# Recognition of a Bacteroidales protein by a minibinder

The target is a polymerase nucleotidyl transferase domain-containing protein from Bacteroidales.

Target sequence: MRHTEIIKDIRKKLQQFPPQVMAILYGSEARGDARPDSDIDLLILVNRENITEQERQDIMNPLFEVEYETGVLINPIVLLEKQWGKVVTPFYENVMKEGIVL

Starting binder: RLEELYKKFIKAINFAKKYSRKLFKIYKKLPFPKNSPYYKLYRKLRKKFYDVVAEPYEELVEAA

All structures and effects on binding described here are computed predictions, not measurements.

## The surface around target Glu67 and Leu73

According to the structural model, the binder mutations Phe24Leu and Tyr27Ile together leave binding about unchanged. Both lie in the first helix. Ile27 rests against target Tyr68 as the tyrosine did, while Leu24 keeps target Glu67, Gly71 and Leu73 but no longer reaches Val72. In this pairing, aliphatic side chains seem able to replace the rings. The parent sequence, meaning the best design so far, remains the starting binder.

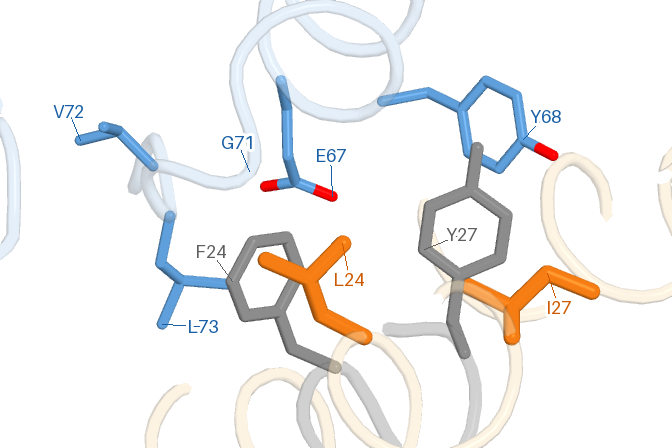
Phe24Leu and Tyr27Ile beside target Glu67, Tyr68, Gly71, Val72 and Leu73, with old side chains gray, new ones orange and target residues blue. Only one of the repeated predictions is pictured each time, with dashes for its possible hydrogen bonds; some don't hold up in repeat predictions, and the text doesn't count them.

The next variant carries Arg21Glu and Tyr42Gln, and the computed verdict is a loss. Glu21 still touches target Leu73, but puts a negative charge where arginine formed a salt bridge with target Asp39. In the second helix, Gln42 gives up the tyrosine's hydrogen bond to target Glu67. Either missing bond could be responsible, and neither mutation is kept.

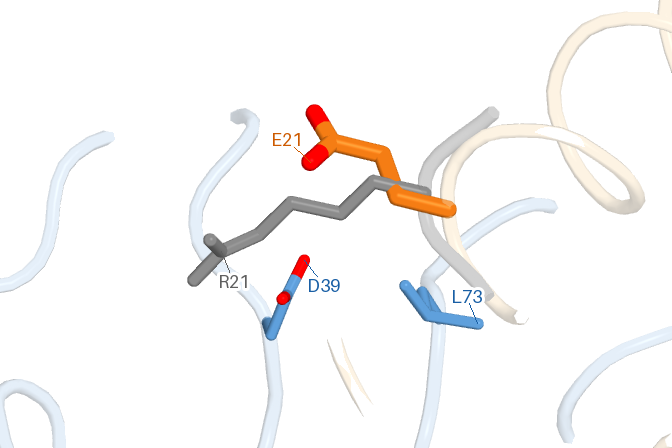
Arg21Glu beside target Asp39 and Leu73.

After Lys34Ser, Arg46Ile and Asp51Trp, the binder is predicted to bind far more loosely. Ser34, in the connecting loop, loses a salt bridge to target Glu65. Ile46 retains contact with target Phe64 but cannot reproduce arginine's salt bridge to Glu67 or its hydrogen bond to the Ile74 backbone. Trp51 lies against target Glu53 and Arg56. The lost polar bonds plausibly contribute, and the variant is discarded.

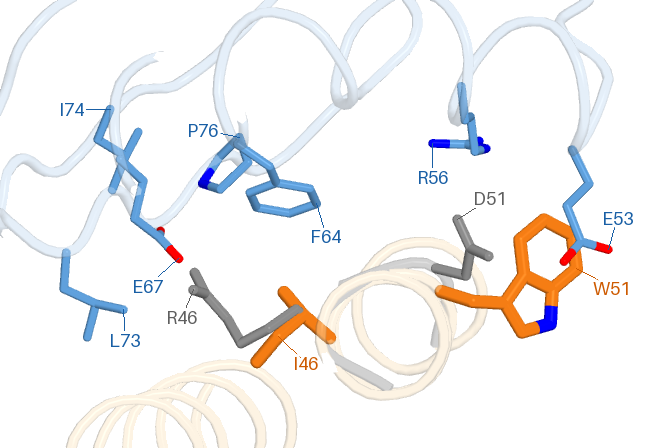
Asp51Trp and Arg46Ile with target Glu53, Arg56, Phe64, Glu67 and Ile74.

Engineered into the parent sequence, Tyr27Ala, Arg43Val and Arg46Leu greatly loosen predicted binding. They remove a ring that met target Tyr68 and two arginines that between them bonded to target Asn61, Glu65, Glu67 and Ile74. The model cannot place this variant reliably, so its new contacts are unknown. The parent sequence stands.

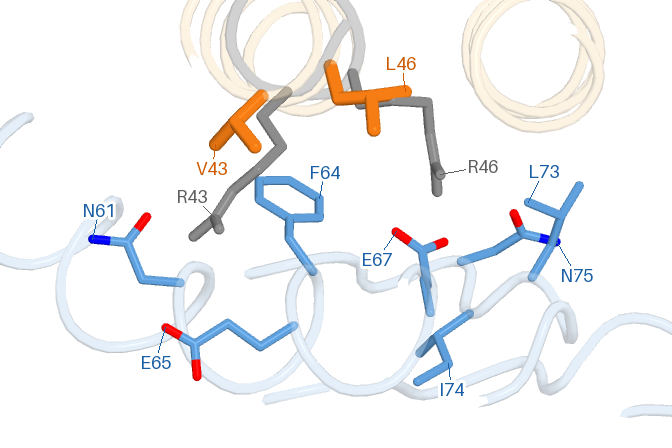
Arg46Leu and Arg43Val with target Asn61, Phe64, Glu65, Glu67 and Ile74.

The binder with Phe24Gln and Glu58His is predicted to underperform the parent sequence. Gln24 hydrogen-bonds to the backbone of target Gly71 and keeps Leu73, but loses the ring's packing against Glu67 and Val72. His58 turns a glancing contact with target Gln83 into a hydrogen bond. Such bonds may earn little because they replace bonds to water. Both mutations are dropped.

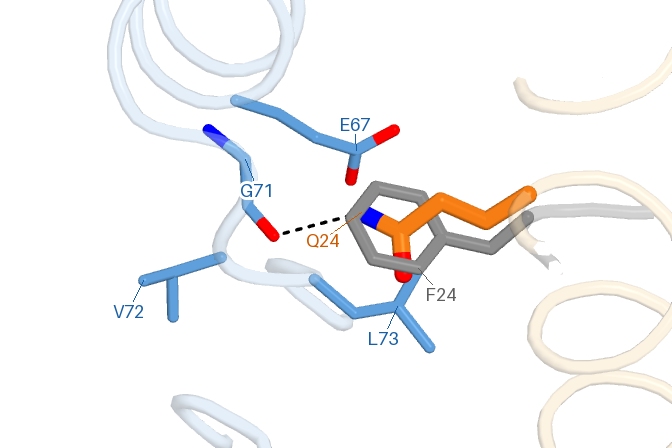
Phe24Gln beside target Glu67, Gly71, Val72 and Leu73.

## The central patch at target Met60 and its flanks

In the model, Lys47His and Tyr50Trp together increase binding. Both sit in the second helix. His47 preserves lysine's packing against target Gln57, Met60 and Phe64 and its hydrogen bond to Asn61, and now packs against Asn61 too. Trp50 covers target Met60, Asn75, Pro76 and Ile77 as tyrosine did, without the hydrogen bond to Asn75. The broader ring may suit this largely nonpolar patch, although neither mutation is tested alone. This variant becomes the parent sequence.

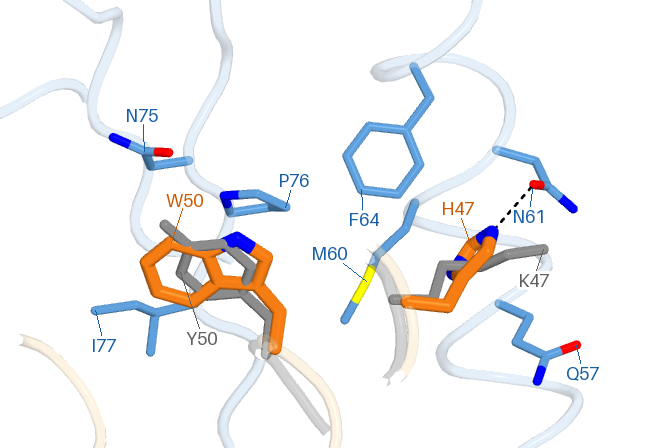
Tyr50Trp and Lys47His with target Gln57, Met60, Asn61, Phe64, Asn75, Pro76 and Ile77.

For Leu2Val with Phe24Leu, the computed verdict is a large loss. Binder position 2 has no lasting target contact before or after. Leu24 again loses target Val72, and elsewhere binder Trp50 parts from target Met60. These modest changes do not explain the size of the drop, particularly as Leu24 was tolerated alongside Ile27. The variant is set aside.

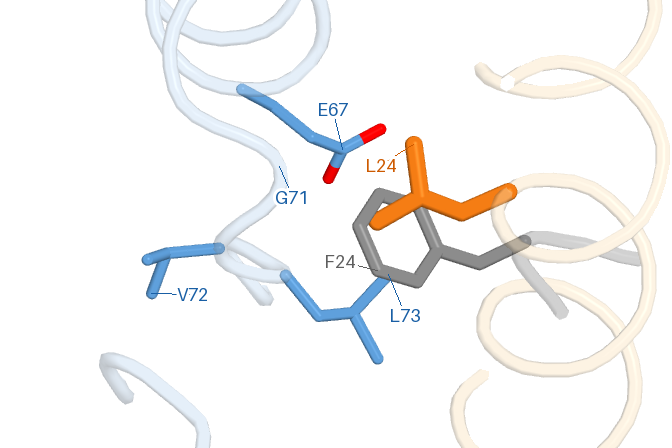
Phe24Leu beside target Glu67, Gly71, Val72 and Leu73.

After Phe32Met and Val61Met, the binder is expected to bind much as before. Met32 in the loop hydrogen-bonds to target Tyr68, which Phe32 only grazed, but does so through its backbone. Near the end of the second helix, Met61 adds target Val87 to the existing contacts with Gln83 and Lys86. These peripheral additions bring no evident net benefit, and the parent sequence is retained.

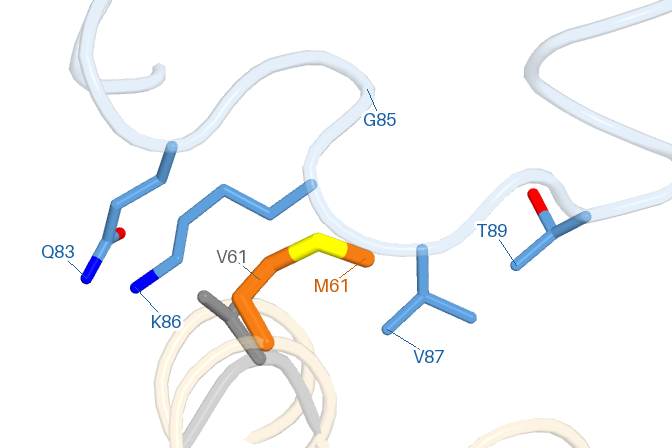
Val61Met with target Gln83, Gly85, Lys86, Val87 and Thr89.

Introduced into the parent sequence, Trp50Tyr and Tyr57Ile sharply loosen modelled binding. Tyr50 recovers its hydrogen bond to target Asn75 but loses Met60. Ile57 still meets target Leu79 and Gln83, yet lacks tyrosine's contact with Trp84 and its hydrogen bond to the Gln83 backbone. Shrinking both side chains probably leaves less nonpolar surface covered. Neither mutation is carried forward.

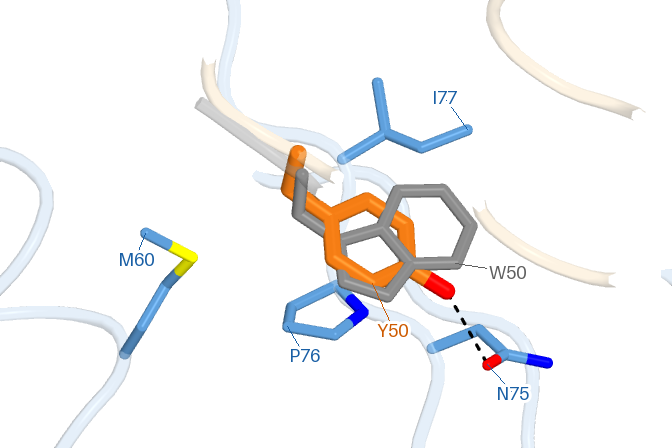
Trp50Tyr against target Met60, Asn75, Pro76 and Ile77.

## The helical face from target Glu53 to Tyr68

The binder with Tyr39Ile, His47Val and Asp51Ala is predicted to outbind the parent sequence. Ile39 maintains contact with target Tyr68. Val47 gives up target Asn61 and Phe64, keeps Gln57 and Met60, and gains Arg56. Ala51 also touches target Arg56, and removes a carboxylate that lay close to target Glu53. Relief of that repulsion is a plausible explanation, though the credit belongs to the group. All three mutations enter the parent sequence.

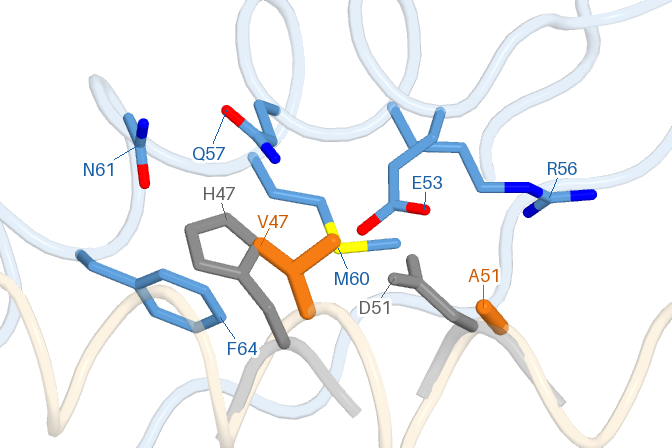
His47Val and Asp51Ala with target Glu53, Arg56, Gln57, Met60, Asn61 and Phe64.

According to the model, Arg46Lys with Val47His decreases binding. Lys46 preserves the contact with target Phe64 and the salt bridge to Glu67, but not the hydrogen bond to the Ile74 backbone. His47 regains target Asn61 and Phe64 while losing Arg56. Arginine's branched head can engage several partners at once, so charge alone may not suffice at position 46, although the histidine could also be responsible. The parent sequence is unchanged.

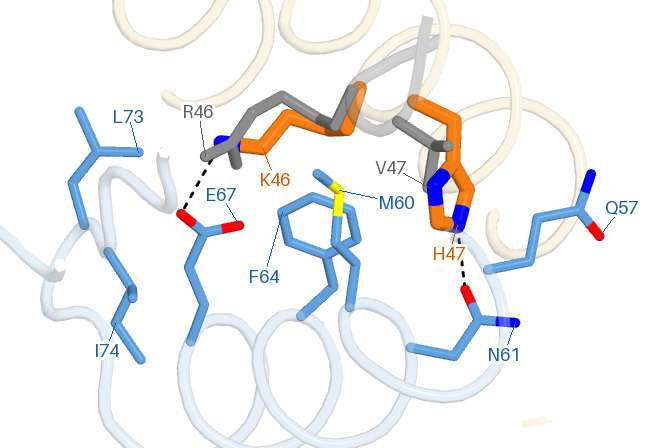
Val47His and Arg46Lys with target Gln57, Met60, Asn61, Phe64, Glu67 and Ile74.

Another variant combines Tyr6Glu with Arg46Lys and Val47His, and the predicted verdict is a loss. Binder positions 46 and 47 behave as in the preceding variant. In the first helix, Glu6 keeps the hydrogen bond to the backbone of target Phe91 and adds one to Thr89, but loses tyrosine's packing against Phe91. Since the other two mutations are already unfavorable together, the effect of Glu6 is unclear. None is kept.

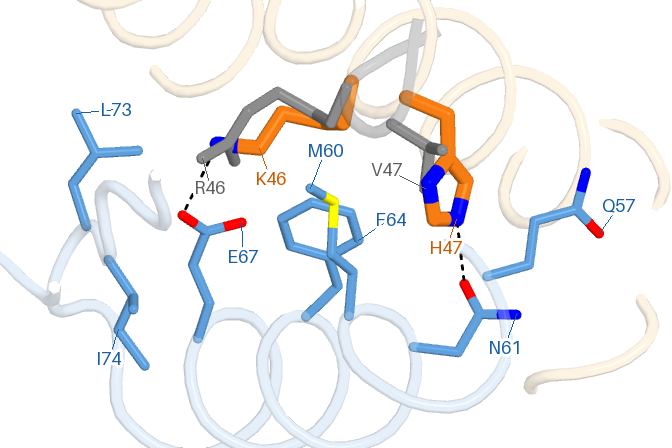
Val47His and Arg46Lys in the Tyr6Glu variant, with target Met60, Asn61, Phe64, Glu67 and Ile74.

## The target strand from Leu73 to Ile77

After Phe24Glu, Ile39Tyr and Trp50Tyr, the binder is expected to bind more loosely. Glu24 retains only target Leu73 and brings a negative charge to a position that packed against target Glu67. Tyr39 adds a hydrogen bond to the backbone of target Phe64, and Tyr50 bonds to target Asn75 and the Ile74 backbone. The new bonds apparently fail to offset the costs, which may include lost packing at position 24. The variant is dropped.

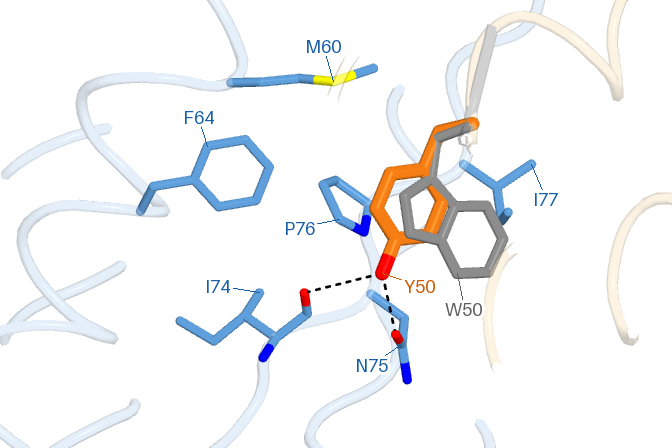
Trp50Tyr with target Met60, Phe64, Ile74, Asn75, Pro76 and Ile77.

Built into the parent sequence, Tyr6His, Arg43Leu and Arg46Phe loosen predicted binding. His6 loses target Phe91, while Leu43 keeps target Phe64 and exchanges Glu65 for Asn61. Phe46 settles against target Met60, Phe64 and Pro76 but forfeits the bonds to Glu67 and Ile74. Nonpolar contact seems a poor substitute for arginine's bonds, though the accompanying mutations may share the cost. The parent sequence stands.

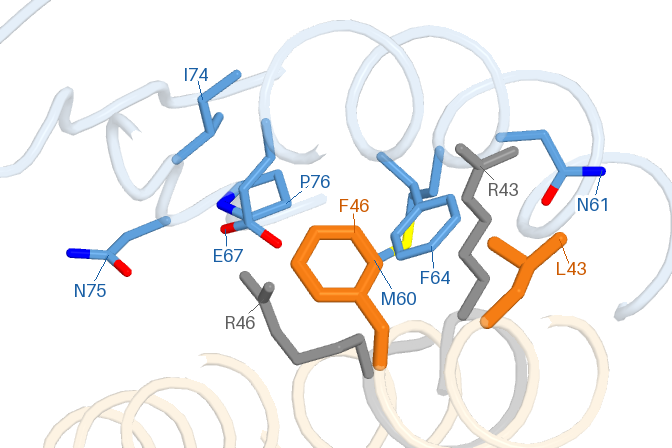
Arg46Phe and Arg43Leu with target Met60, Asn61, Phe64, Glu67, Ile74 and Pro76.

## The edges near target Gly71 and Arg56

The binder with Phe24Leu and Phe32Tyr falls far short of the parent sequence in the prediction. Leu24 once more loses target Val72, and Tyr32 only brushes target Tyr68, without the former backbone hydrogen bond. Binder Lys34 also releases that tyrosine, and binder Lys28 loses its hydrogen bond to target Gly71. This suggests a displaced loop, and neither mutation is retained.

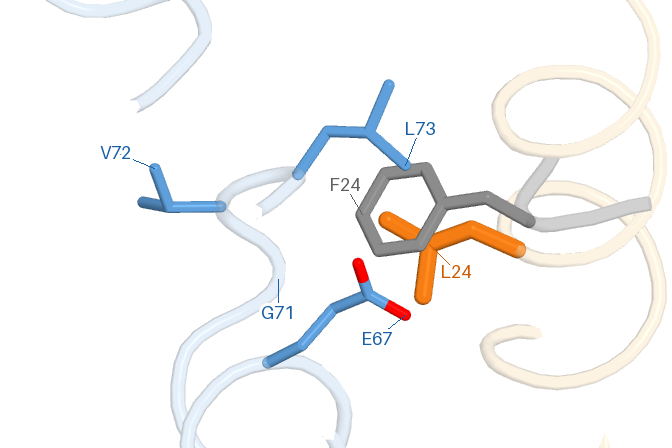
Phe24Leu in the Phe32Tyr variant, beside target Glu67, Gly71, Val72 and Leu73.

According to the structural model, Ile39Leu, Ala51Ile and Glu58Ile greatly decrease binding. Leu39 still meets target Tyr68, Ile51 touches target Glu53 as well as Arg56, and Ile58 hardly reaches target Gln83. Farther away, binder Phe24 loses target Val72 and binder Lys28 loses target Gly71. Extra bulk at position 51 might shift the binder, but the contacts offer no clear cause. The variant is discarded.

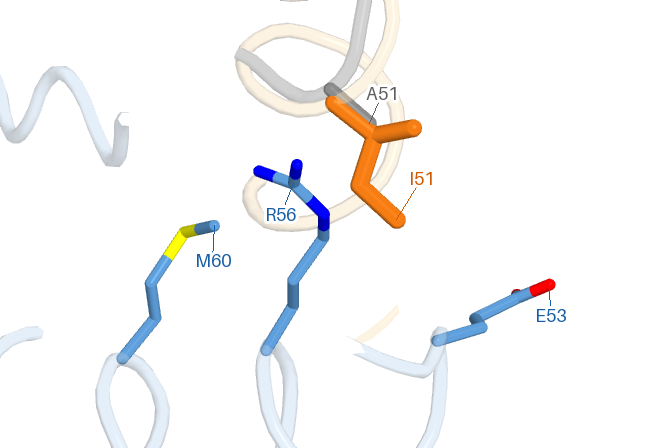
Ala51Ile with target Glu53, Arg56 and Met60.

## The interface as a whole

The best design carries Tyr39Ile, Lys47Val, Tyr50Trp and Asp51Ala relative to the starting binder, and is predicted to bind far better, with a confidently modelled interface.

Final binder: RLEELYKKFIKAINFAKKYSRKLFKIYKKLPFPKNSPYIKLYRKLRVKFWAVVAEPYEELVEAA

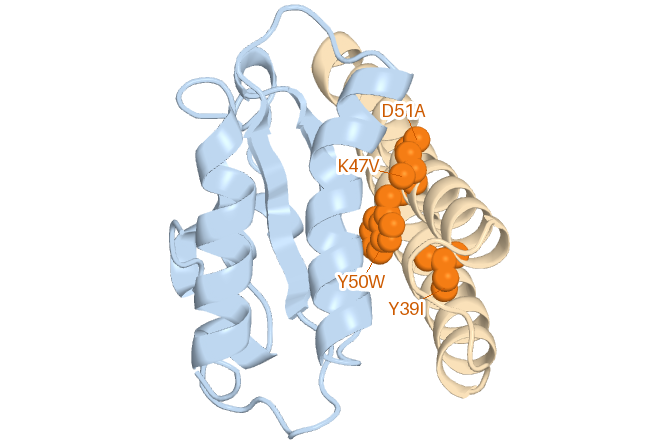
The final complex, with the target pale blue, the binder pale orange and side chains that differ from the start as orange spheres.

The predictions favor a nonpolar center supported by well-placed polar bonds. On the binder's second helix, that means tryptophan at 50 over target Met60, Pro76 and Ile77, with compact, uncharged valine at 47 and alanine at 51 beside target Arg56. Isoleucine at 39 suffices against target Tyr68, and tyrosine at 57 reaches target Trp84. Arginine at 46 links target Phe64, Glu67 and Ile74, and every variant that replaces it fares worse.

The favored design also keeps phenylalanine at 24 against target Val72 and Leu73, and tyrosine at 6 against target Phe91. Binder Lys17, Arg21 and Tyr42 pair with the target's acidic Asp41, Asp39 and Glu67, respectively.

The predictions argue against acidic residues at binder positions 21 and 51, bulky ones at 51, and polar ones at 24, where even leucine is tolerated in only one combination. Added hydrogen bonds do not reliably improve predicted binding. Because every variant changes several residues, these preferences are inferred from combinations of mutations.